# Tuning a minibinder against an acetyltransferase

The target is an acetyltransferase.

Target sequence: MIRQAQPEDQDALMKLWLPSTIAAHPFVPETYWHESAALVRDTYLPQAISWIYQGQDDIYGFISILNEQLIGALFVRQNYFGQNIGQALMQHAQAQYPALTLEVYQKNQRAYHFYRKQGFTVTERTYNEETQNVILTMQWLYDQYSEKNN

Starting binder sequence: MSRQERRLARFIIAQIKAIIRTLQYLIRRLEEAERRGDERARRRILRRIRRQMRILRRAMDQLEAVLAGDDDYYQRLR

Modelled complex:
């Protein structure tokens, strides 16, 4: 069941986010993510609209959307991979906005292939000097999707 | 600039780029709606364009503050 996140969910989202992003990015030092946690908690999440995939006794995943077009986070607990939770969260976002944009590290191939399957295409490649890794910017456009949903 | 300031600036720049790409897309959608006479779509698209322009203005103000080292902004983050 997908529900909108409330302020009281912030600690749970941080507890899901930090281990998940570390696990997804073994090519980036863990310290980078630990140092970023305060910005995510105090700046990113309060400005985002987040949607939670709620399980019976736990949060299984979430998606965070900034500025009505930027996916800032999409994470699913590893124990619940393979249950289409990421797809459900993405479809929820795609129903609400005419365009969505995200960044994904090129070396995060699992995420990259997932976004390709959701209809995203690469629009830009940049090199992040701090992490010494290539970041892909990807975009999805509602216009290509809307004719299939009539 | 501190490490955290660089990360915030990079994040804001990414947001600005995404807003501009969305605006370019919406302008194409607006032109298409006008050509087919779809007044309902035209009004909806214009509302989204105006909201994206307000968001863009906010993001640009935030970037300027970060790059200038605005003490008021960073004091609020502490």

Nothing here has been measured in an experiment: the structures and all effects on binding are computed predictions.

## The first helix and its neighbors

How does the binder mutant R10H/Q15T compare with the starting design?

Prediction: It is a poorer predicted binder, so the start remains the running best. Both positions lie on the binder's first helix. Q15 hydrogen-bonds to target N67 and rests against target L70, whereas the shorter T15 only touches N67. R10 grazes target N128, and H10 finds no lasting partner. The binder also shifts on the target. Threonine's limited reach is a plausible cause, but the two mutations are not separated here.

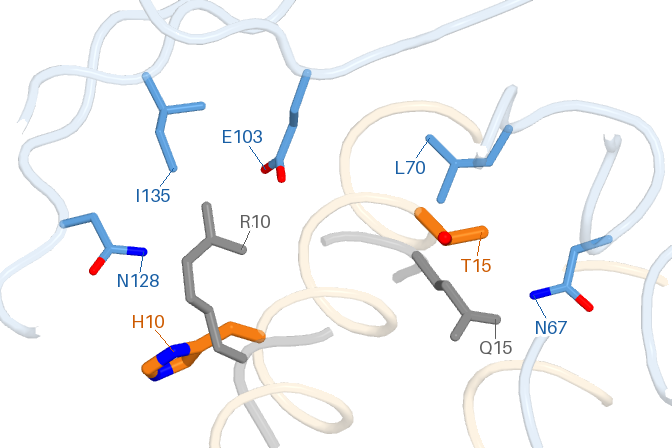
Binder Q15T and R10H, with old side chains in gray, new ones in orange, and target N67, L70, E103, N128 and I135 in blue. In every panel, a dashed line is a polar contact in that particular model; only those that persist from model to model count as bonds in the text.

What does Y25H/R51K do, with one mutation on each of the first two helices?

Prediction: Computed binding goes down, and the mutant is dropped. Binder Y25 lies across target P98, A99, L141 and D143 and hydrogen-bonds to the D143 backbone. The smaller histidine retains only L141. On the second helix, K51 preserves the salt bridge to target E68 but not arginine's packing against it. Either loss of contact could contribute.

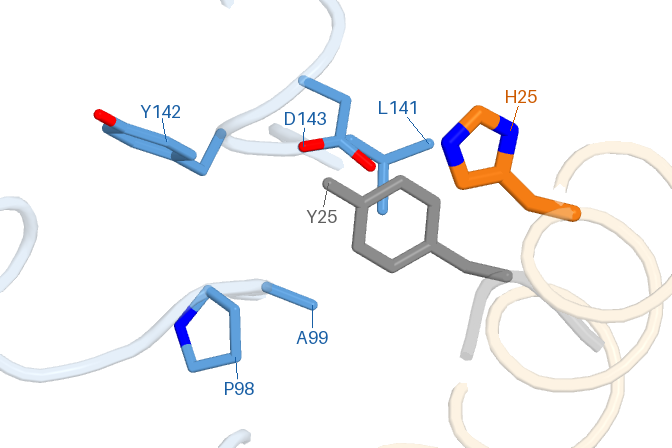
Binder Y25H beside target P98, A99, L141 and D143.

How does F11M/R21W, on the first helix, fare?

Prediction: It is superior by the score and becomes the running best. Binder R21 gives up a salt bridge to target E124, while W21 settles against target A99, Q139 and L141 and hydrogen-bonds to Q139. A broad ring with a hydrogen-bond donor seems suited to this partly nonpolar patch. Binder M11 keeps phenylalanine's contact with target Y44 and exchanges target L66 for L39. The gain belongs to the pair, since neither mutation is tried alone.

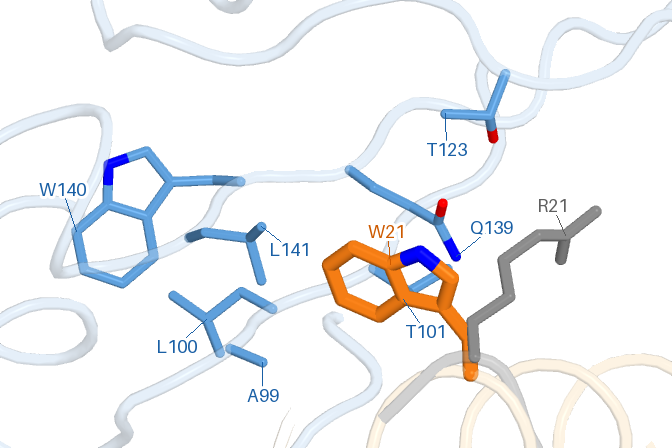
Binder R21W among target A99, T101, T123, Q139 and L141.

What happens when I19S puts a small polar side chain on the same helix?

Prediction: The mutation is predicted to weaken binding and is not kept. Binder I19 leans on target N67 and Q69. Serine replaces that packing with a hydrogen bond to Q69, and binder M11 and I55 lose touch with target L39 and E68, respectively. Even beside polar residues, filling space may be worth more than a hydrogen bond that competes with water.

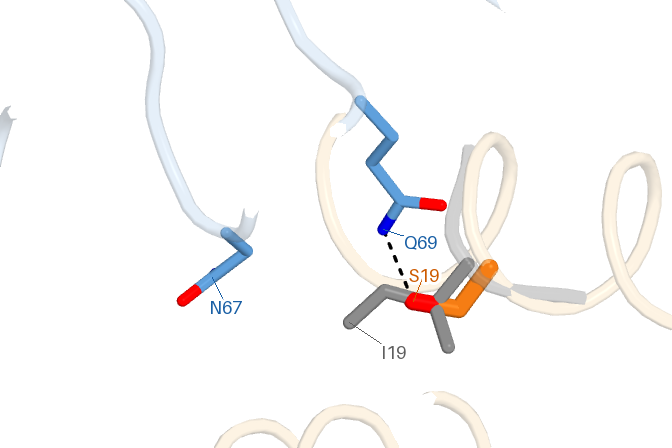
Binder I19S next to target N67 and Q69.

What is the effect of Q4H/A18T?

Prediction: This mutant is predicted to be severely damaging, and the running best stands. Binder Q4, early in the first helix, hydrogen-bonds to the backbone of target E35, and binder A18 sits against target T101. The mutant cannot be placed reliably on the target, so there are no new contacts to interpret. A branched threonine might crowd the space that alanine occupies, but Q4H could also be responsible.

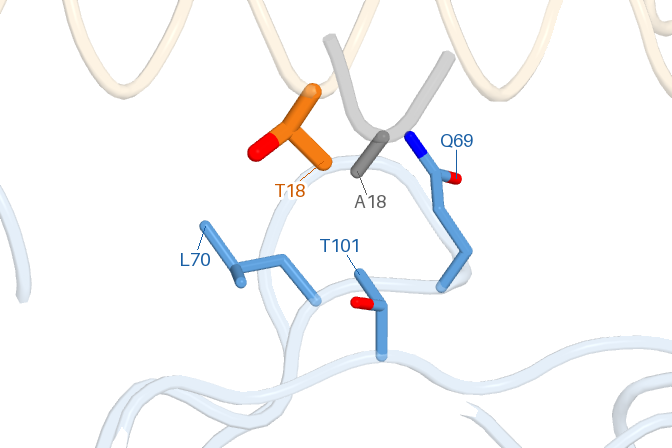
Binder A18T with target Q69, L70 and T101.

What comes of enlarging two alanines in A14V/A59V?

Prediction: Computed binding goes up, and both valines join the running best. On the first helix, A14 only brushes target E103, while V14 fits against both E103 and target L70. On the second, position 59 goes from no stable contact to a light touch on target N67. Binder Q52 also regains a hydrogen bond to the N67 backbone. The contacts suggest that V14 fills spare room, although V59 may contribute too.

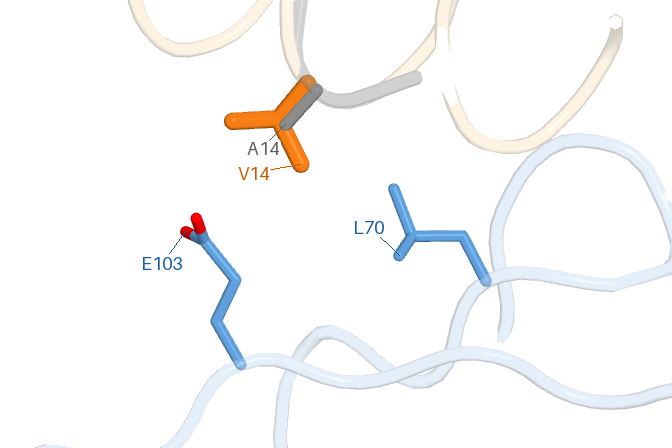
Binder A14V with target L70 and E103.

## The second helix and the target surface around N67, E68 and D143

How does R28E/I45Y compare with the running best?

Prediction: The two are about level by the score, and the mutant is not adopted. Position 28 on the binder's first helix has no persistent target partner with either charge. On the second helix, I45 has none either, and Y45 just skims target D143. Both sites seem too peripheral to matter much.

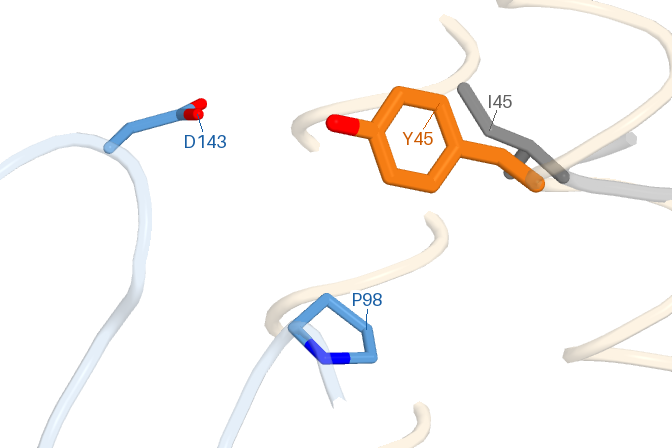
Binder I45Y near target P98 and D143.

What does Q15M/R78I do?

Prediction: It is a far poorer predicted binder and is discarded. Binder M15 lies against target N67 and L70 but lacks the amide with which glutamine hydrogen-bonds to N67. Binder Q52 loses its hydrogen bonds to target N67 and Q69 as well. At the binder's C-terminus, I78 meets target T43, where R78 only grazed target D42. A disrupted polar network around N67 is a reasonable explanation, though R78I cannot be excluded.

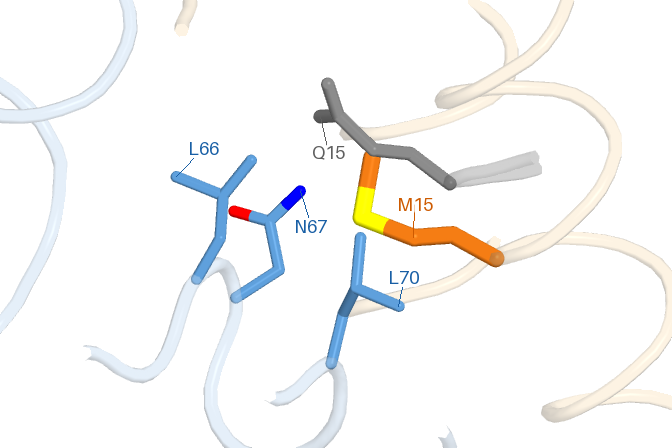
Binder Q15M beside target L66, N67 and L70.

How does the single mutation R51Y, on the second helix, fare?

Prediction: It is predicted to strengthen binding and is carried forward. Binder R51 forms a salt bridge with target E68. Tyrosine instead hydrogen-bonds to the E68 backbone and rests on target P98, and aromatic rings often pair well with proline.

The binder also repositions. Its L8 reaches target Y44, and both its T22 and its A18 backbone gain hydrogen bonds to target Q139. In exchange, binder W21 loses its bond to Q139, and binder V14 and Y25 leave target L70 and P98, respectively. The benefit may therefore come partly from the new overall fit.

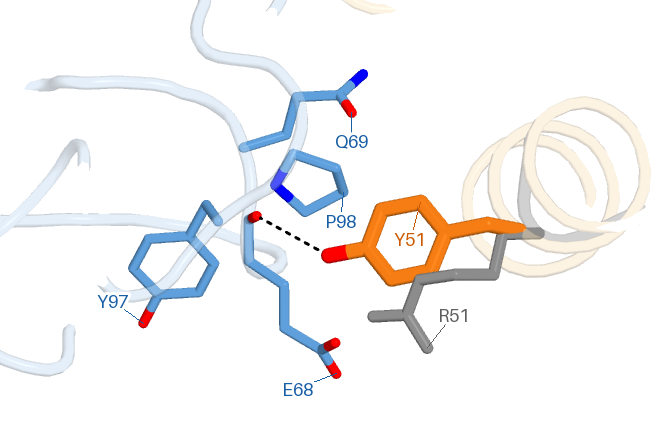
Binder R51Y with target E68, Q69, Y97 and P98, the old binder overlaid on the new pose.

What about R54H, one turn further along?

Prediction: The mutant is inferior by the score, so R54 stays. This binder arginine makes a salt bridge with target E68, which the shorter, mostly neutral histidine scarcely reaches. A new hydrogen bond from binder R58 to target N67 apparently does not make up for the lost charge pair.

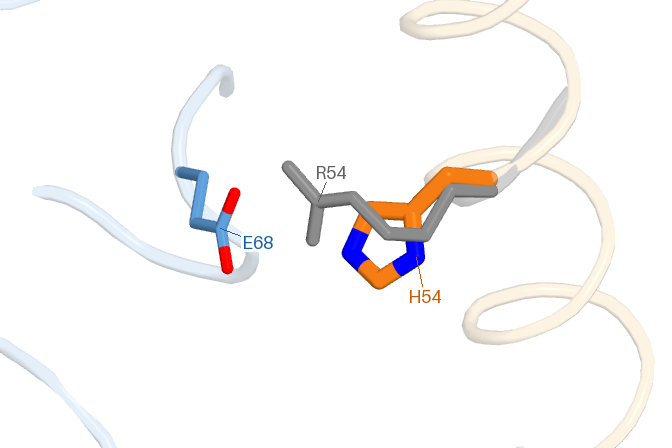
Binder R54H next to target E68.

## The ends of the interface

What is the effect of R3K/A41R?

Prediction: It is predicted to be tolerated, without displacing the running best. At the start of the binder's first helix, lysine maintains arginine's salt bridge to target E35. On the second helix, R41 adds one to target E147, where alanine had no regular contact. The extra pair brings no evident gain, perhaps because water screens charges at the rim.

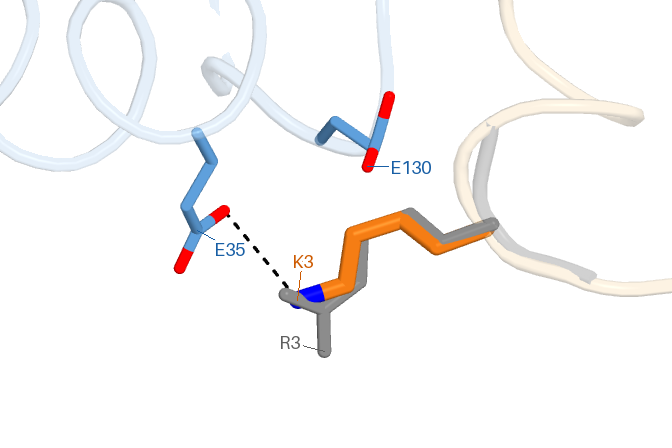
Binder R3K near target E35 and E130.

How does I45Y behave with a different companion, in R6K/I45Y?

Prediction: Computed binding is essentially unchanged, and neither mutation is kept. Binder position 6 makes no lasting target contact as arginine or lysine. Unlike isoleucine, Y45 now lies against target D143 and hydrogen-bonds to target E147. These added contacts do not explain the flat result.

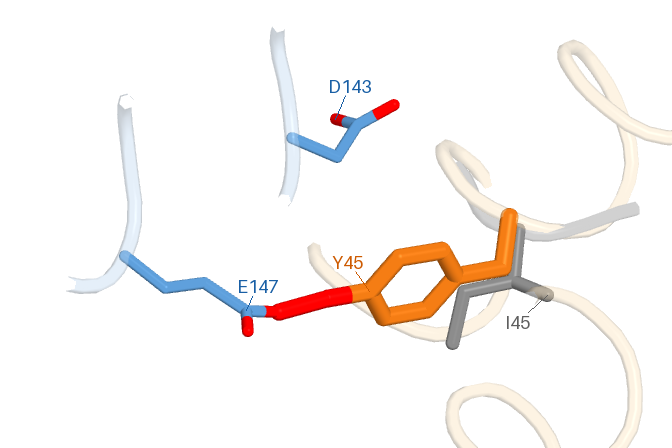
Binder I45Y with target D143 and E147.

## Polar and charged contacts along the helices

What happens with Q15F/K17R on the first helix?

Prediction: Computed binding goes down sharply, and the mutant is set aside. Binder R17 retains lysine's salt bridge to target E124. F15 touches target N67, Q69 and L70 but cannot supply glutamine's hydrogen bond to N67, and binder Y51 loses its bond to the target E68 backbone. Threonine, methionine and phenylalanine at position 15 all forfeit the N67 bond, and all appear in poorer predicted binders. That points to the glutamine amide, although each comes with a second mutation.

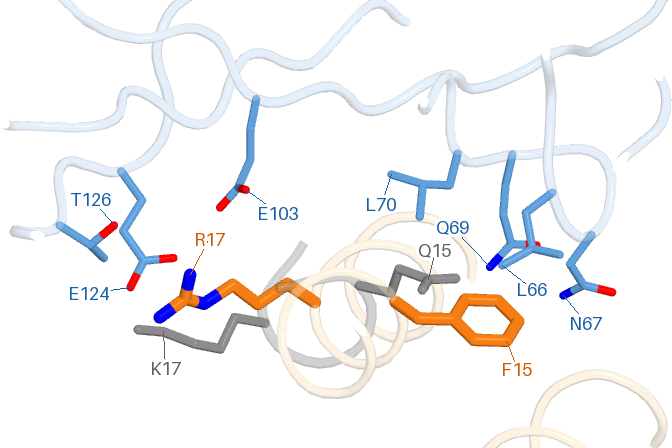
Binder Q15F and K17R with target N67, Q69, L70 and E124.

What does R44F do on the second helix?

Prediction: It is about equal by the score, and the running best is unchanged. Binder R44 loses its salt bridge to target D143, and phenylalanine finds no stable partner. Binder R48 gains a hydrogen bond to the backbone of target P98, while binder Y25 parts from target Q144. The bridge may be worth little, or the changes may offset one another.

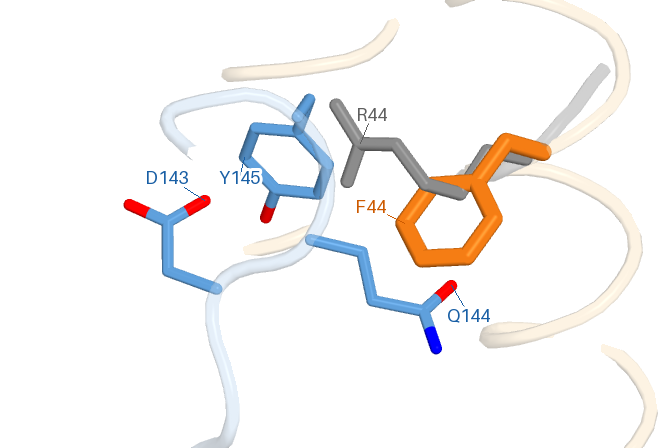
Binder R44F near target D143, Q144 and Y145.

How does R10H fare on its own?

Prediction: It is predicted to weaken binding greatly, so R10 is retained. In the running best, this first-helix arginine forms a salt bridge with target E103, which it lacked in the starting design. Histidine manages only a hydrogen bond there, and binder I55 loses contact with target Q69. The lost charge pair is the likely cause. Compared with R44F, this suggests that salt bridges differ widely in value.

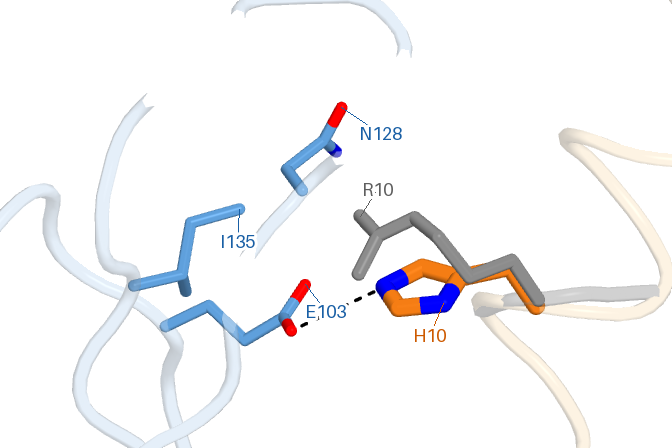
Binder R10H with target E103, N128 and I135.

What follows from introducing two charges with T22D/Q62R?

Prediction: The mutant is far inferior by the score and is not kept. On the first helix, D22 preserves threonine's hydrogen bond to target Q139 but loses its packing against target L141. On the second, R62 bonds to target Q47, where Q62 bonded to target N67. Binder R44 and R48 also lose their salt bridges to target D143. A carboxylate near leucine may be costly, as may abandoning N67, and this mutant cannot distinguish the two.

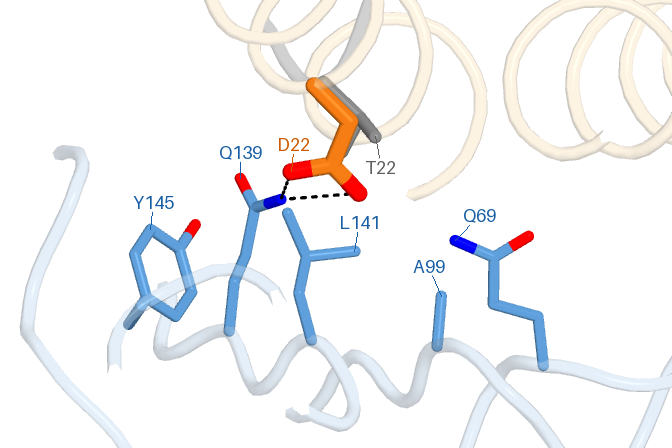
Binder T22D among target Q69, A99, Q139 and L141.

## The whole interface

The best design overall carries F11M/A14V/R21W/R51Y/A59V. It is a far better predicted binder than the start, and its interface is modelled with confidence.

Final binder sequence: MSRQERRLARMIIVQIKAIIWTLQYLIRRLEEAERRGDERARRRILRRIRYQMRILRRVMDQLEAVLAGDDDYYQRLR

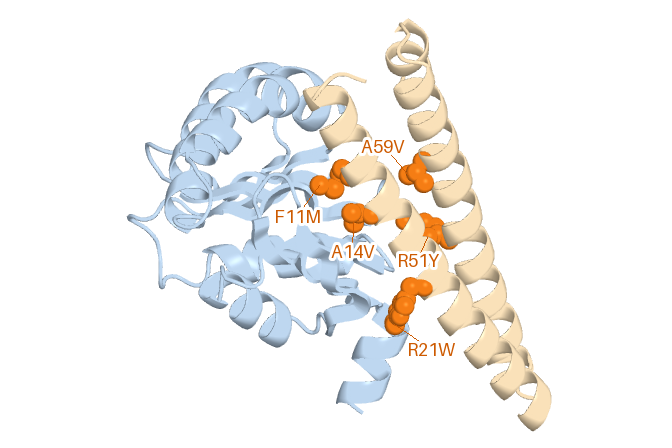
The final complex, with the target in pale blue, the binder in pale orange and side chains that differ from the start as orange spheres.

The predictions favor long, positive binder side chains facing the target's glutamates. Single mutations support R10 against target E103 most strongly, and also R54 against target E68. Binder R3, R7, K17 and R58 make further salt bridges whose individual worth is untested. Gaining or losing a bridge near target D143 and E147, through binder position 41 or 44, makes little computed difference.

For packing, the predictions favor tyrosine at binder position 51, reaching target P98 and the E68 backbone, and isoleucine over serine at 19. Binder M11 with W21, and V14 with V59, are supported as pairs. Broad aromatic rings appear to suit the area around target Q139 and L141, where binder W21 and Y25 lie alongside the small A18 and neutral T22. Around target N67 and Q69, the favored pattern is hydrogen bonding from binder glutamines 15, 52 and 62.

The predictions argue against histidine at binder position 10 or 54 and serine at 19. With less certainty, because the mutations come in pairs, they also discourage replacing Q15, enlarging A18, shrinking Y25, or placing a negative charge at 22.